Nanobody variants against a Sphingomonas RNA-binding S4 domain-containing protein

The target was an RNA-binding S4 domain-containing protein from Sphingomonas, or possibly one domain of it: MADTTLRLDQFLCFARFARTRSIAQALIGEGHIRLDGRAIHKSSAQVKVGSVLGLPVGGQVRVVRVEAIPDRRGPAPEAQACYRDLV

The starting nanobody, numbered sequentially rather than by an antibody scheme, was: QVQLQESGGGLVQAGGSLRLSCAASGRTVSSLTVGWFRQAPGKEREFVAAVRRRGDTTYYADSVKGRFTISRDNAKNTVFLQMNSLKPEDTAVYYCAGSYILAGITSSKVYFYWGKGTQVTVSS

Backbone model:
Amino acid sequence: MADTTLRLDQFLCFARFARTRSIAQALIGEGHIRLDGRAIHKSSAQVKVGSVLGLPVGGQVRVVRVEAIPDRRGPAPEAQACYRDLV
Amino acid sequence: QVQLQESGGGLVQAGGSLRLSCAASGRTVSSLTVGWFRQAPGKEREFVAAVRRRGDTTYYADSVKGRFTISRDNAKNTVFLQMNSLKPEDTAVYYCAGSYILAGITSSKVYFYWGKGTQVTVSS
């Protein structure tokens, strides 16, 4: 089946790693985000179930696996269900 | 708050049919990915079928493909699960669940609105 994907900037916002899409785009543009082990500067990079993200959080790096593709920025429990921490 | 209520469960002989209903309140059912899960005694809850929001793509567990059909009726604010050619191993409590996700919909962990369940018993 064709995989549903979501833009990286949208995923970061909807999963609550960034408060707004503009903040997500800034993080991506500055090279702070890794997707499947690569630094990514393109906000339109596609995220799917199984994607692995490296994210800066408070001076630390979180590594998460995408478990679901959300369709909105919902409450924190919905956002948290979309990923699983790997480290 | 979204509330989901299942109905249509009961006792049926093997080979028979049942139609389960999942009525939504608090939000339109069209705004949700709706899944059906079931749990037999002593077993973990398992995915049965889902209909995705946006485009109404349907998904089925291999064990029910060809026998069960999920559908959405927005006018009735209800999702149906038509269960045909029922087998004793289909005996379980069936739960309706809702979510706003578009992918990863076979995992119960991504559903946040759950009905109370309806018993389906298939006798041989």

All structures and binding effects described here were predicted by computer, and none was measured in a laboratory.

The first variant combined R to E at position 27 in CDR1 with A to V at position 103 in CDR3, and was predicted to bind more weakly than the starting design, which remained the incumbent. Binder R27 had sat near the similarly charged target R72, while binder A103 had rested against target T4 and I69 and formed a backbone hydrogen bond with I69. The charge reversal looked favorable on paper, but the variant could not be placed reliably on the target, so neither swap could be singled out.

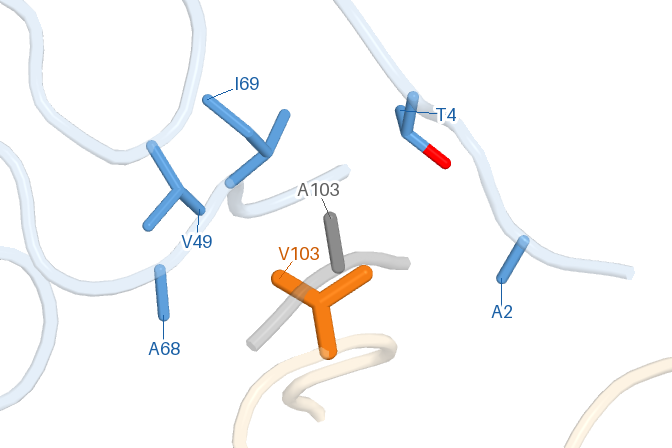
A to V at position 103 beside target T4, V49 and I69, with the old side chain gray, the new one orange and target residues blue. These views use one predicted model apiece and draw its polar contacts as dashes; the discussion ignores those that don't recur across predictions.

Swapping R to H at position 54 in CDR2 and V to F at position 110 in CDR3 gave a much poorer predicted binder. Binder R54 had made a salt bridge with target D71, and binder V110 had touched target A68. No dependable bound structure emerged, though a mostly neutral histidine would probably lose the salt bridge, and phenylalanine may have been too bulky.

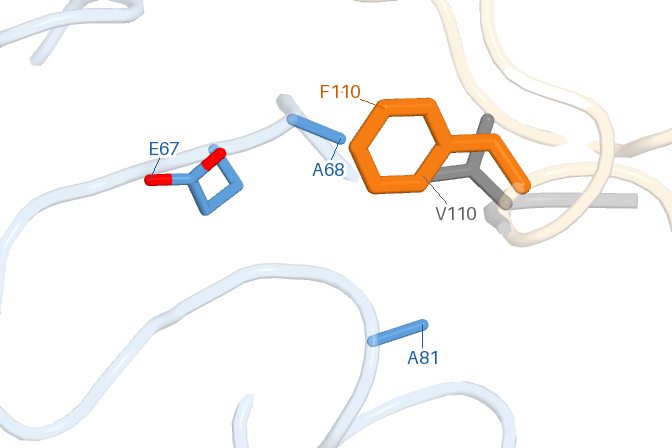
V to F at position 110, with target E67, A68 and A81.

With R to N at position 54 and A to W at position 103, the predicted effect was strongly negative. The binding geometry was uncertain. Asparagine lacks the charge that had paired with target D71, and tryptophan may not have fitted where alanine met target T4 and I69.

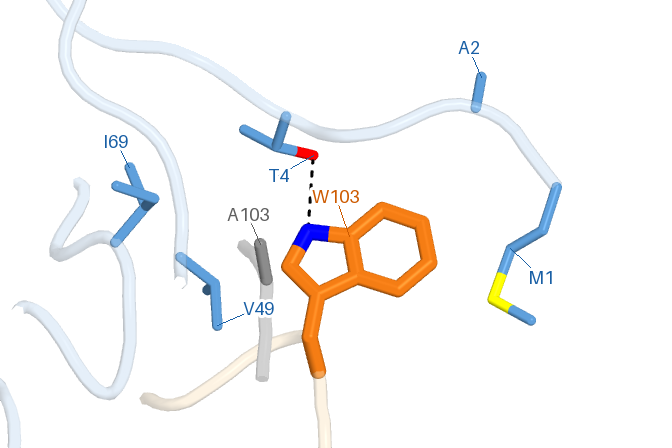
A to W at position 103, near target T4, V49 and I69.

A variant carrying L to A at position 102 and A to D at position 103 was expected to be a far weaker binder. Both original CDR3 residues had hydrogen bonded to target I69, backbone to backbone, and the leucine had also lain against target D71. The new contacts could not be established, but removing leucine's bulk and putting a charge beside the nonpolar I69 may have unsettled that pairing.

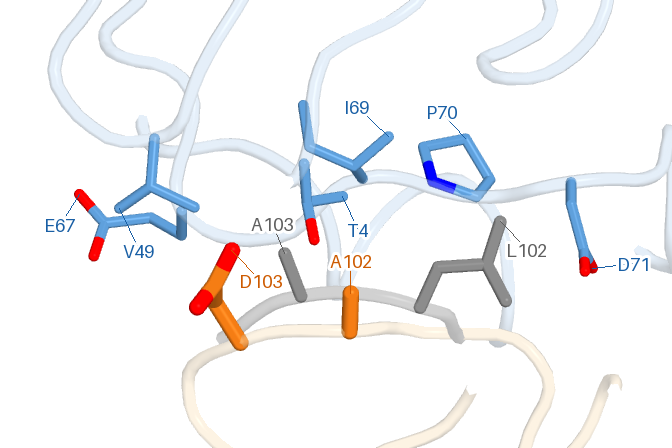
L to A at position 102 and A to D at position 103, with target T4, I69, P70 and D71.

Pairing A to G at position 103 with F to Y at position 112 was predicted to be severely damaging. Binder F112, in CDR3, had lain on the helical target residues P77, E78 and A81. The variant had no trustworthy placement. Glycine removed the methyl group near target T4 and I69 and may have loosened the loop, while tyrosine added a hydroxyl that the helix might not accommodate.

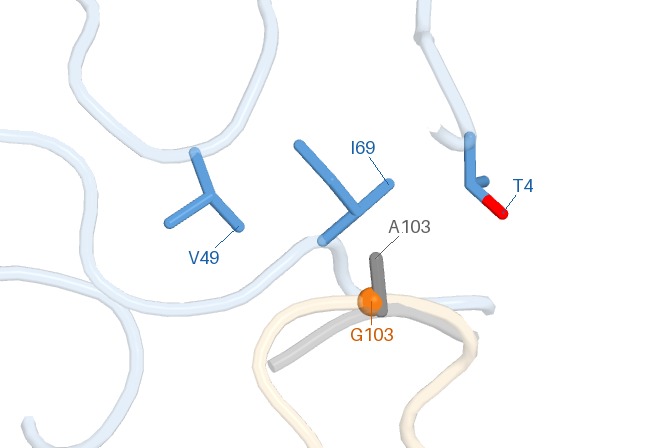
A to G at position 103, beside target T4, V49 and I69.

The variant with Y to F at position 59 in CDR2 and I to M at position 101 in CDR3 was predicted to bind much more tightly, and it became the incumbent. Binder I101 had contacted only target A68, whereas methionine kept that contact and also reached target P70, E78 and C82. Binder Y59 had touched target M1, but phenylalanine found no lasting partner. The contacts suggested that the long, flexible methionine filled a space between the target's loop and helix, although this variant alone did not separate the swaps.

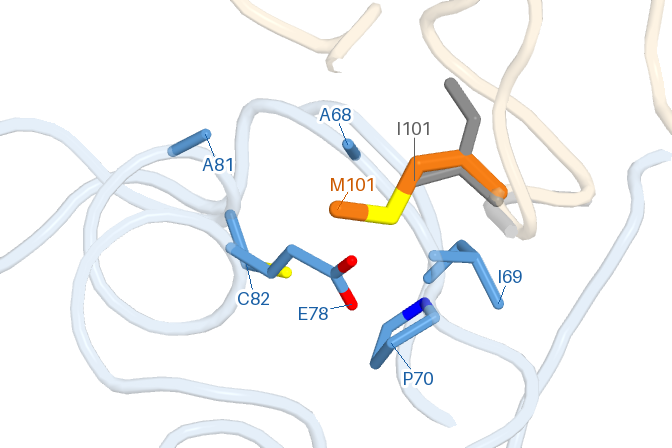
I to M at position 101, among target A68, P70, E78 and C82.

Adding R to N at position 53 in CDR2 and Y to E at position 113 in CDR3 produced a better predicted binder, and both swaps were carried forward in the new incumbent. At binder position 53, a salt bridge with target D71 became a hydrogen bond. Binder Y113, hydrogen bonded to target E78 in the starting design, had by now only grazed target R72, and glutamate made no persistent contact. Elsewhere, binder Y100 regained a backbone hydrogen bond to target D71 seen in the starting design, and binder L102 traded packing against target T4 for I69. The benefit may have come from this settling of CDR3.

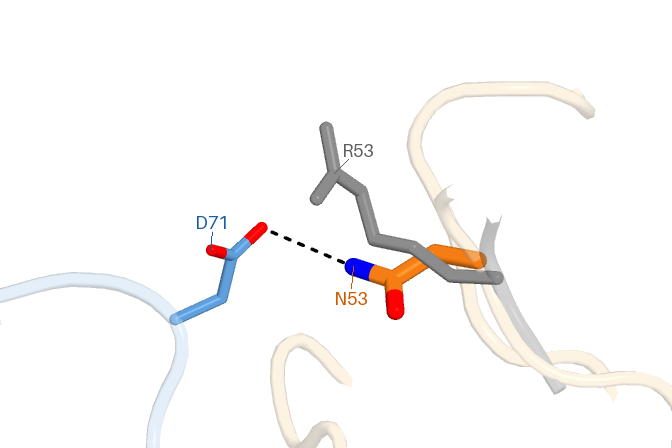
R to N at position 53, next to target D71.

Against this incumbent, R to F at position 54 with Y to N at position 100 was predicted to bind far more weakly. No convincing complex was obtained. Phenylalanine could not replace the salt bridge to target D71, and the small asparagine probably could not cover target R72 as the CDR3 tyrosine had.

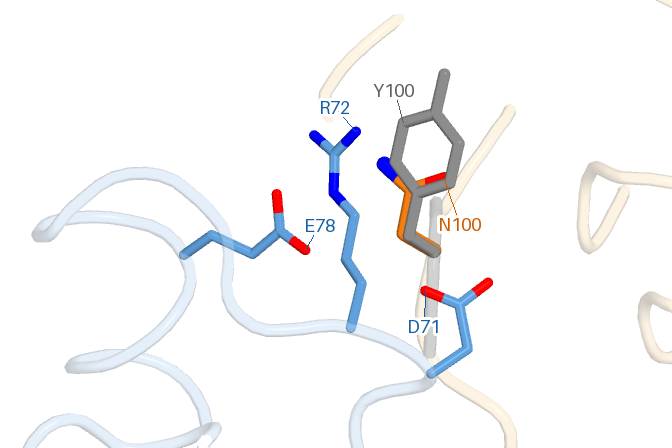
Y to N at position 100, with target D71, R72 and E78.

The predicted effect of G to A at position 104 and F to W at position 112, both in CDR3, was sharply negative. Binder G104 had only skimmed target V49, E67 and A68, and binder F112 had covered the helical patch around target A81. The variant's position on the target was unresolved, leaving crowding by either larger side chain as just one possibility.

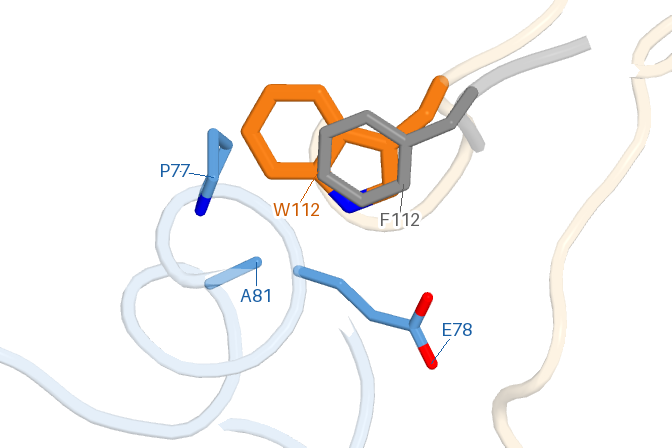
F to W at position 112, by target P77, E78 and A81.

A much weaker binder was expected from R to K at position 54 together with A to L at position 103. Lysine kept the positive charge, yet lost the salt bridge and scarcely reached target D71. Leucine retained alanine's contacts with target T4 and I69, including the backbone hydrogen bond. The visible loss was therefore at binder position 54, suggesting that arginine's broad guanidinium group mattered beyond its charge, although a cost from leucine could not be excluded.

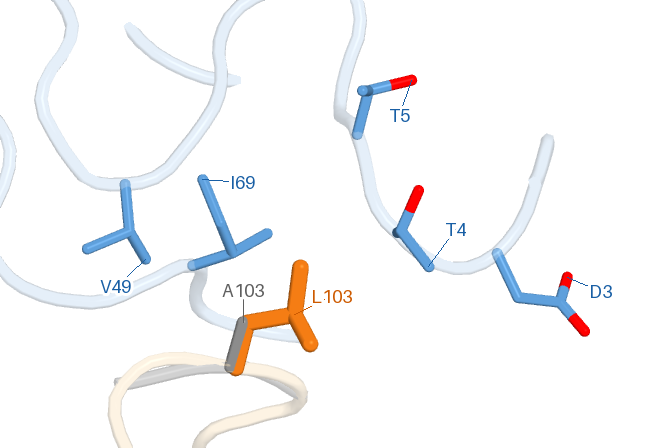
A to L at position 103, with target T4, T5, V49 and I69.

Introducing Y to D at position 100 and L to D at position 102 was predicted to be highly damaging. The original residues had packed along target I69, D71 and R72. The variant yielded no reliable arrangement, but it had exchanged large packing surfaces for short acidic groups that target D71 could plausibly repel.

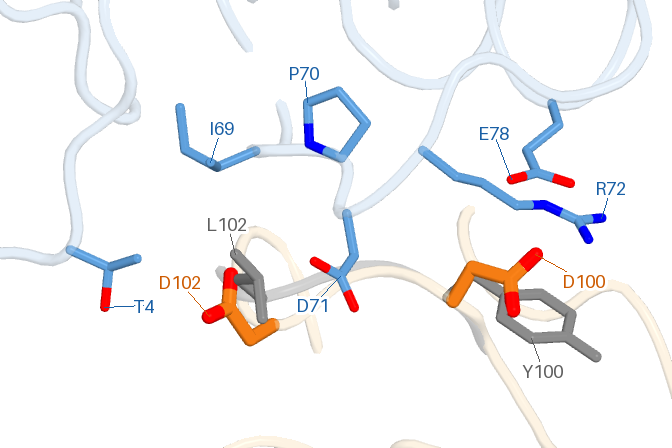
Y to D at position 100 and L to D at position 102, laid onto the incumbent's pose near target I69, D71 and R72.

Reverting M to I at position 101, alongside T to I at position 106 in CDR3, made a far poorer predicted binder. Methionine's packing against target A68, P70, E78 and C82 gave way to glancing contacts with target I69, P70 and D71. Binder position 106 had no stable contact before or after. This supported the inference that methionine's reach mattered and that the shorter, branched isoleucine could not match it.

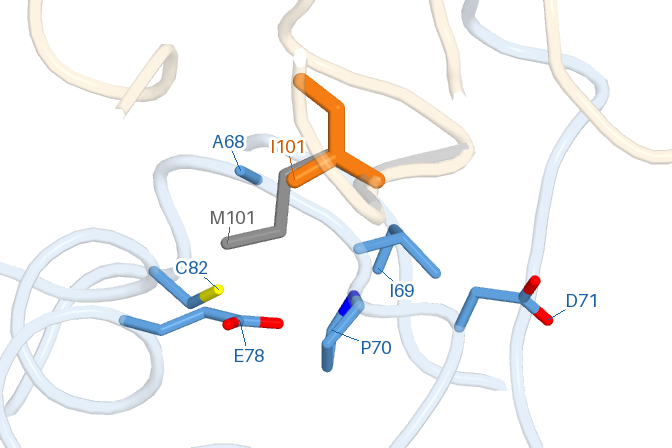
M to I at position 101, with target A68, P70, E78 and C82.

After Y to L at position 100 and L to F at position 102, the nanobody was predicted to bind much more weakly. In the incumbent, these positions had made backbone hydrogen bonds to target D71 and I69, respectively. With no credible model of the new interface the cause stayed open, but hydrophobic side chains alone appeared insufficient here.

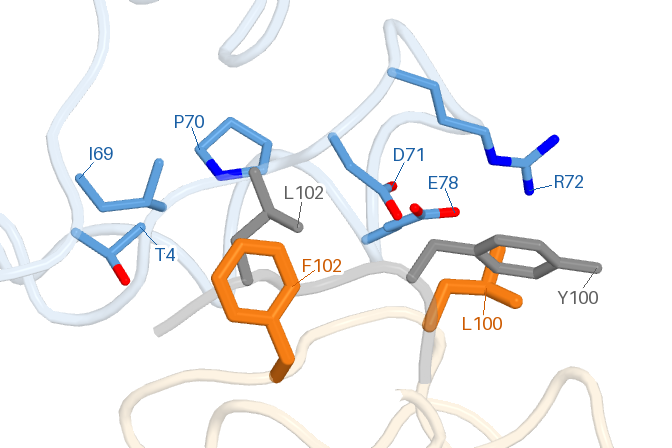
Y to L at position 100 and L to F at position 102, along target I69, P70, D71 and R72.

The combination of G to Y at position 104 and F to L at position 112 had a large negative predicted effect. Its contacts could not be assigned with confidence. Tyrosine may have been too large for glycine's place near target V49, E67 and A68, and leucine lacked the flat ring that had rested on target P77, E78 and A81.

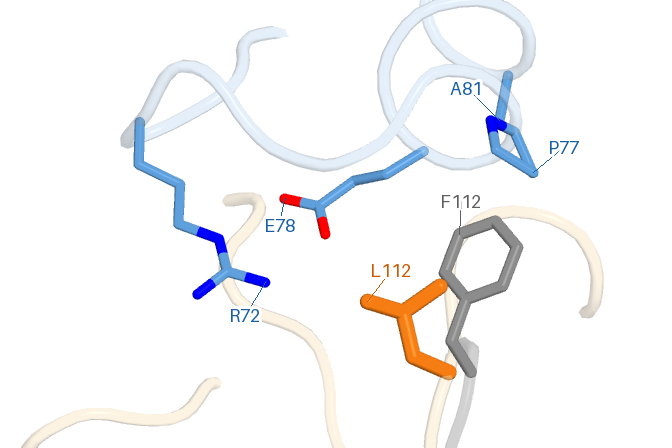
F to L at position 112, laid onto the incumbent's pose beside target P77, E78 and A81.

Swapping R to Y at position 52 in CDR2 and M to V at position 101 was expected to give a much weaker binder. Binder R52 had hydrogen bonded to target T4, whereas tyrosine leaned on target M1. Valine kept only target A68 among methionine's partners, again suggesting that a short, branched residue fell short. New contacts from binder L102 to target T4 and binder V110 to target A81 evidently did not compensate.

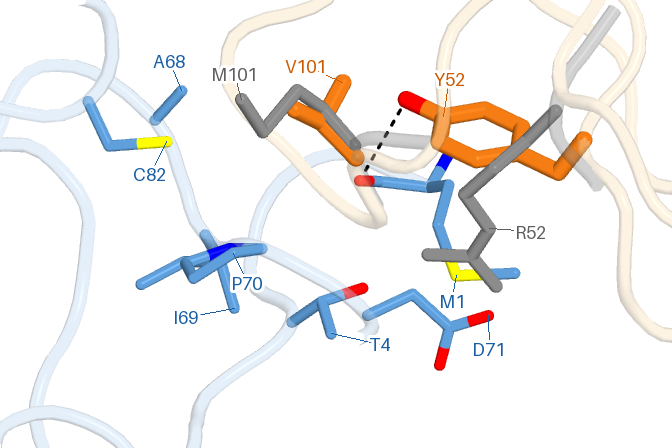
R to Y at position 52 and M to V at position 101, with target M1, T4, A68, P70 and C82.

Together, N to Y at position 53 and Y to D at position 100 were predicted to be very damaging. Binder N53 had hydrogen bonded to target D71, and binder Y100 had engaged target D71 and R72. No well-defined binding mode remained, perhaps because aspartate removed the aromatic surface and brought a negative charge near target D71.

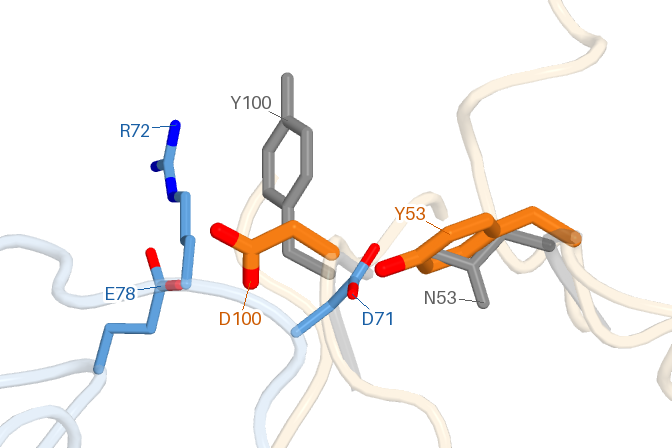
N to Y at position 53 and Y to D at position 100, laid onto the incumbent's pose by target D71, R72 and E78.

When N to Y at position 53 came instead with L to Y at position 102, the variant was a poorer predicted binder than the incumbent. Binder Y53 kept a hydrogen bond to target D71 and also packed against it. Binder Y102 preserved the backbone bond to target I69, contacted target T4, I69, P70 and D71, and hydrogen bonded to the backbone of target T5. Binder M101 also gained contact with target I69. These richer contacts did not explain the loss. Its smaller size did suggest that aspartate at position 100 had contributed to the preceding variant's steeper decline.

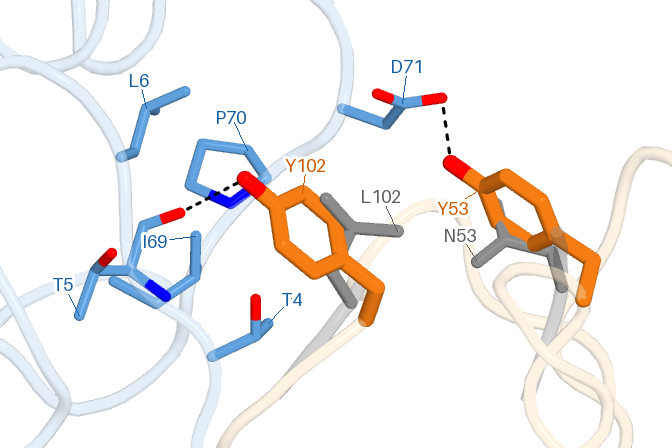
N to Y at position 53 and L to Y at position 102, with target T4, T5, I69, P70 and D71.

The best design overall carried Y to F at position 59, I to M at position 101, R to N at position 53 and Y to E at position 113. It was predicted to bind far more tightly than the starting nanobody, with moderate confidence in the modelled interface.

Its sequence was: QVQLQESGGGLVQAGGSLRLSCAASGRTVSSLTVGWFRQAPGKEREFVAAVRNRGDTTFYADSVKGRFTISRDNAKNTVFLQMNSLKPEDTAVYYCAGSYMLAGITSSKVYFEWGKGTQVTVSS

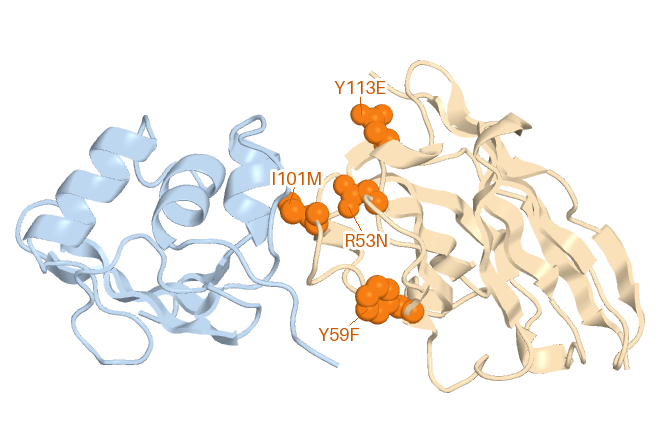
The whole final complex, with the target pale blue, the binder pale orange and the side chains that differ from the start as orange spheres.

The predictions favored a binder whose CDR3 backbone paired with target I69 and D71 through positions 100, 102 and 103. The preferred side chains were tyrosine at 100 against target R72, leucine at 102 along target I69 and D71, and a small alanine at 103 beside target T4. They also favored a long, flexible methionine at 101 reaching toward target E78 and C82, and phenylalanine at 112 on the target helix. In CDR2, they favored polar partners, with binder R52 bonding to target T4 and binder N53 and R54 holding target D71.

The predictions disfavored short, branched residues at binder position 101, acidic residues at 100, 102 or 103, anything tried in place of glycine at 104, and even conservative replacements of binder R54 or F112. Because every variant carried paired swaps, these preferences for individual positions remained inferences.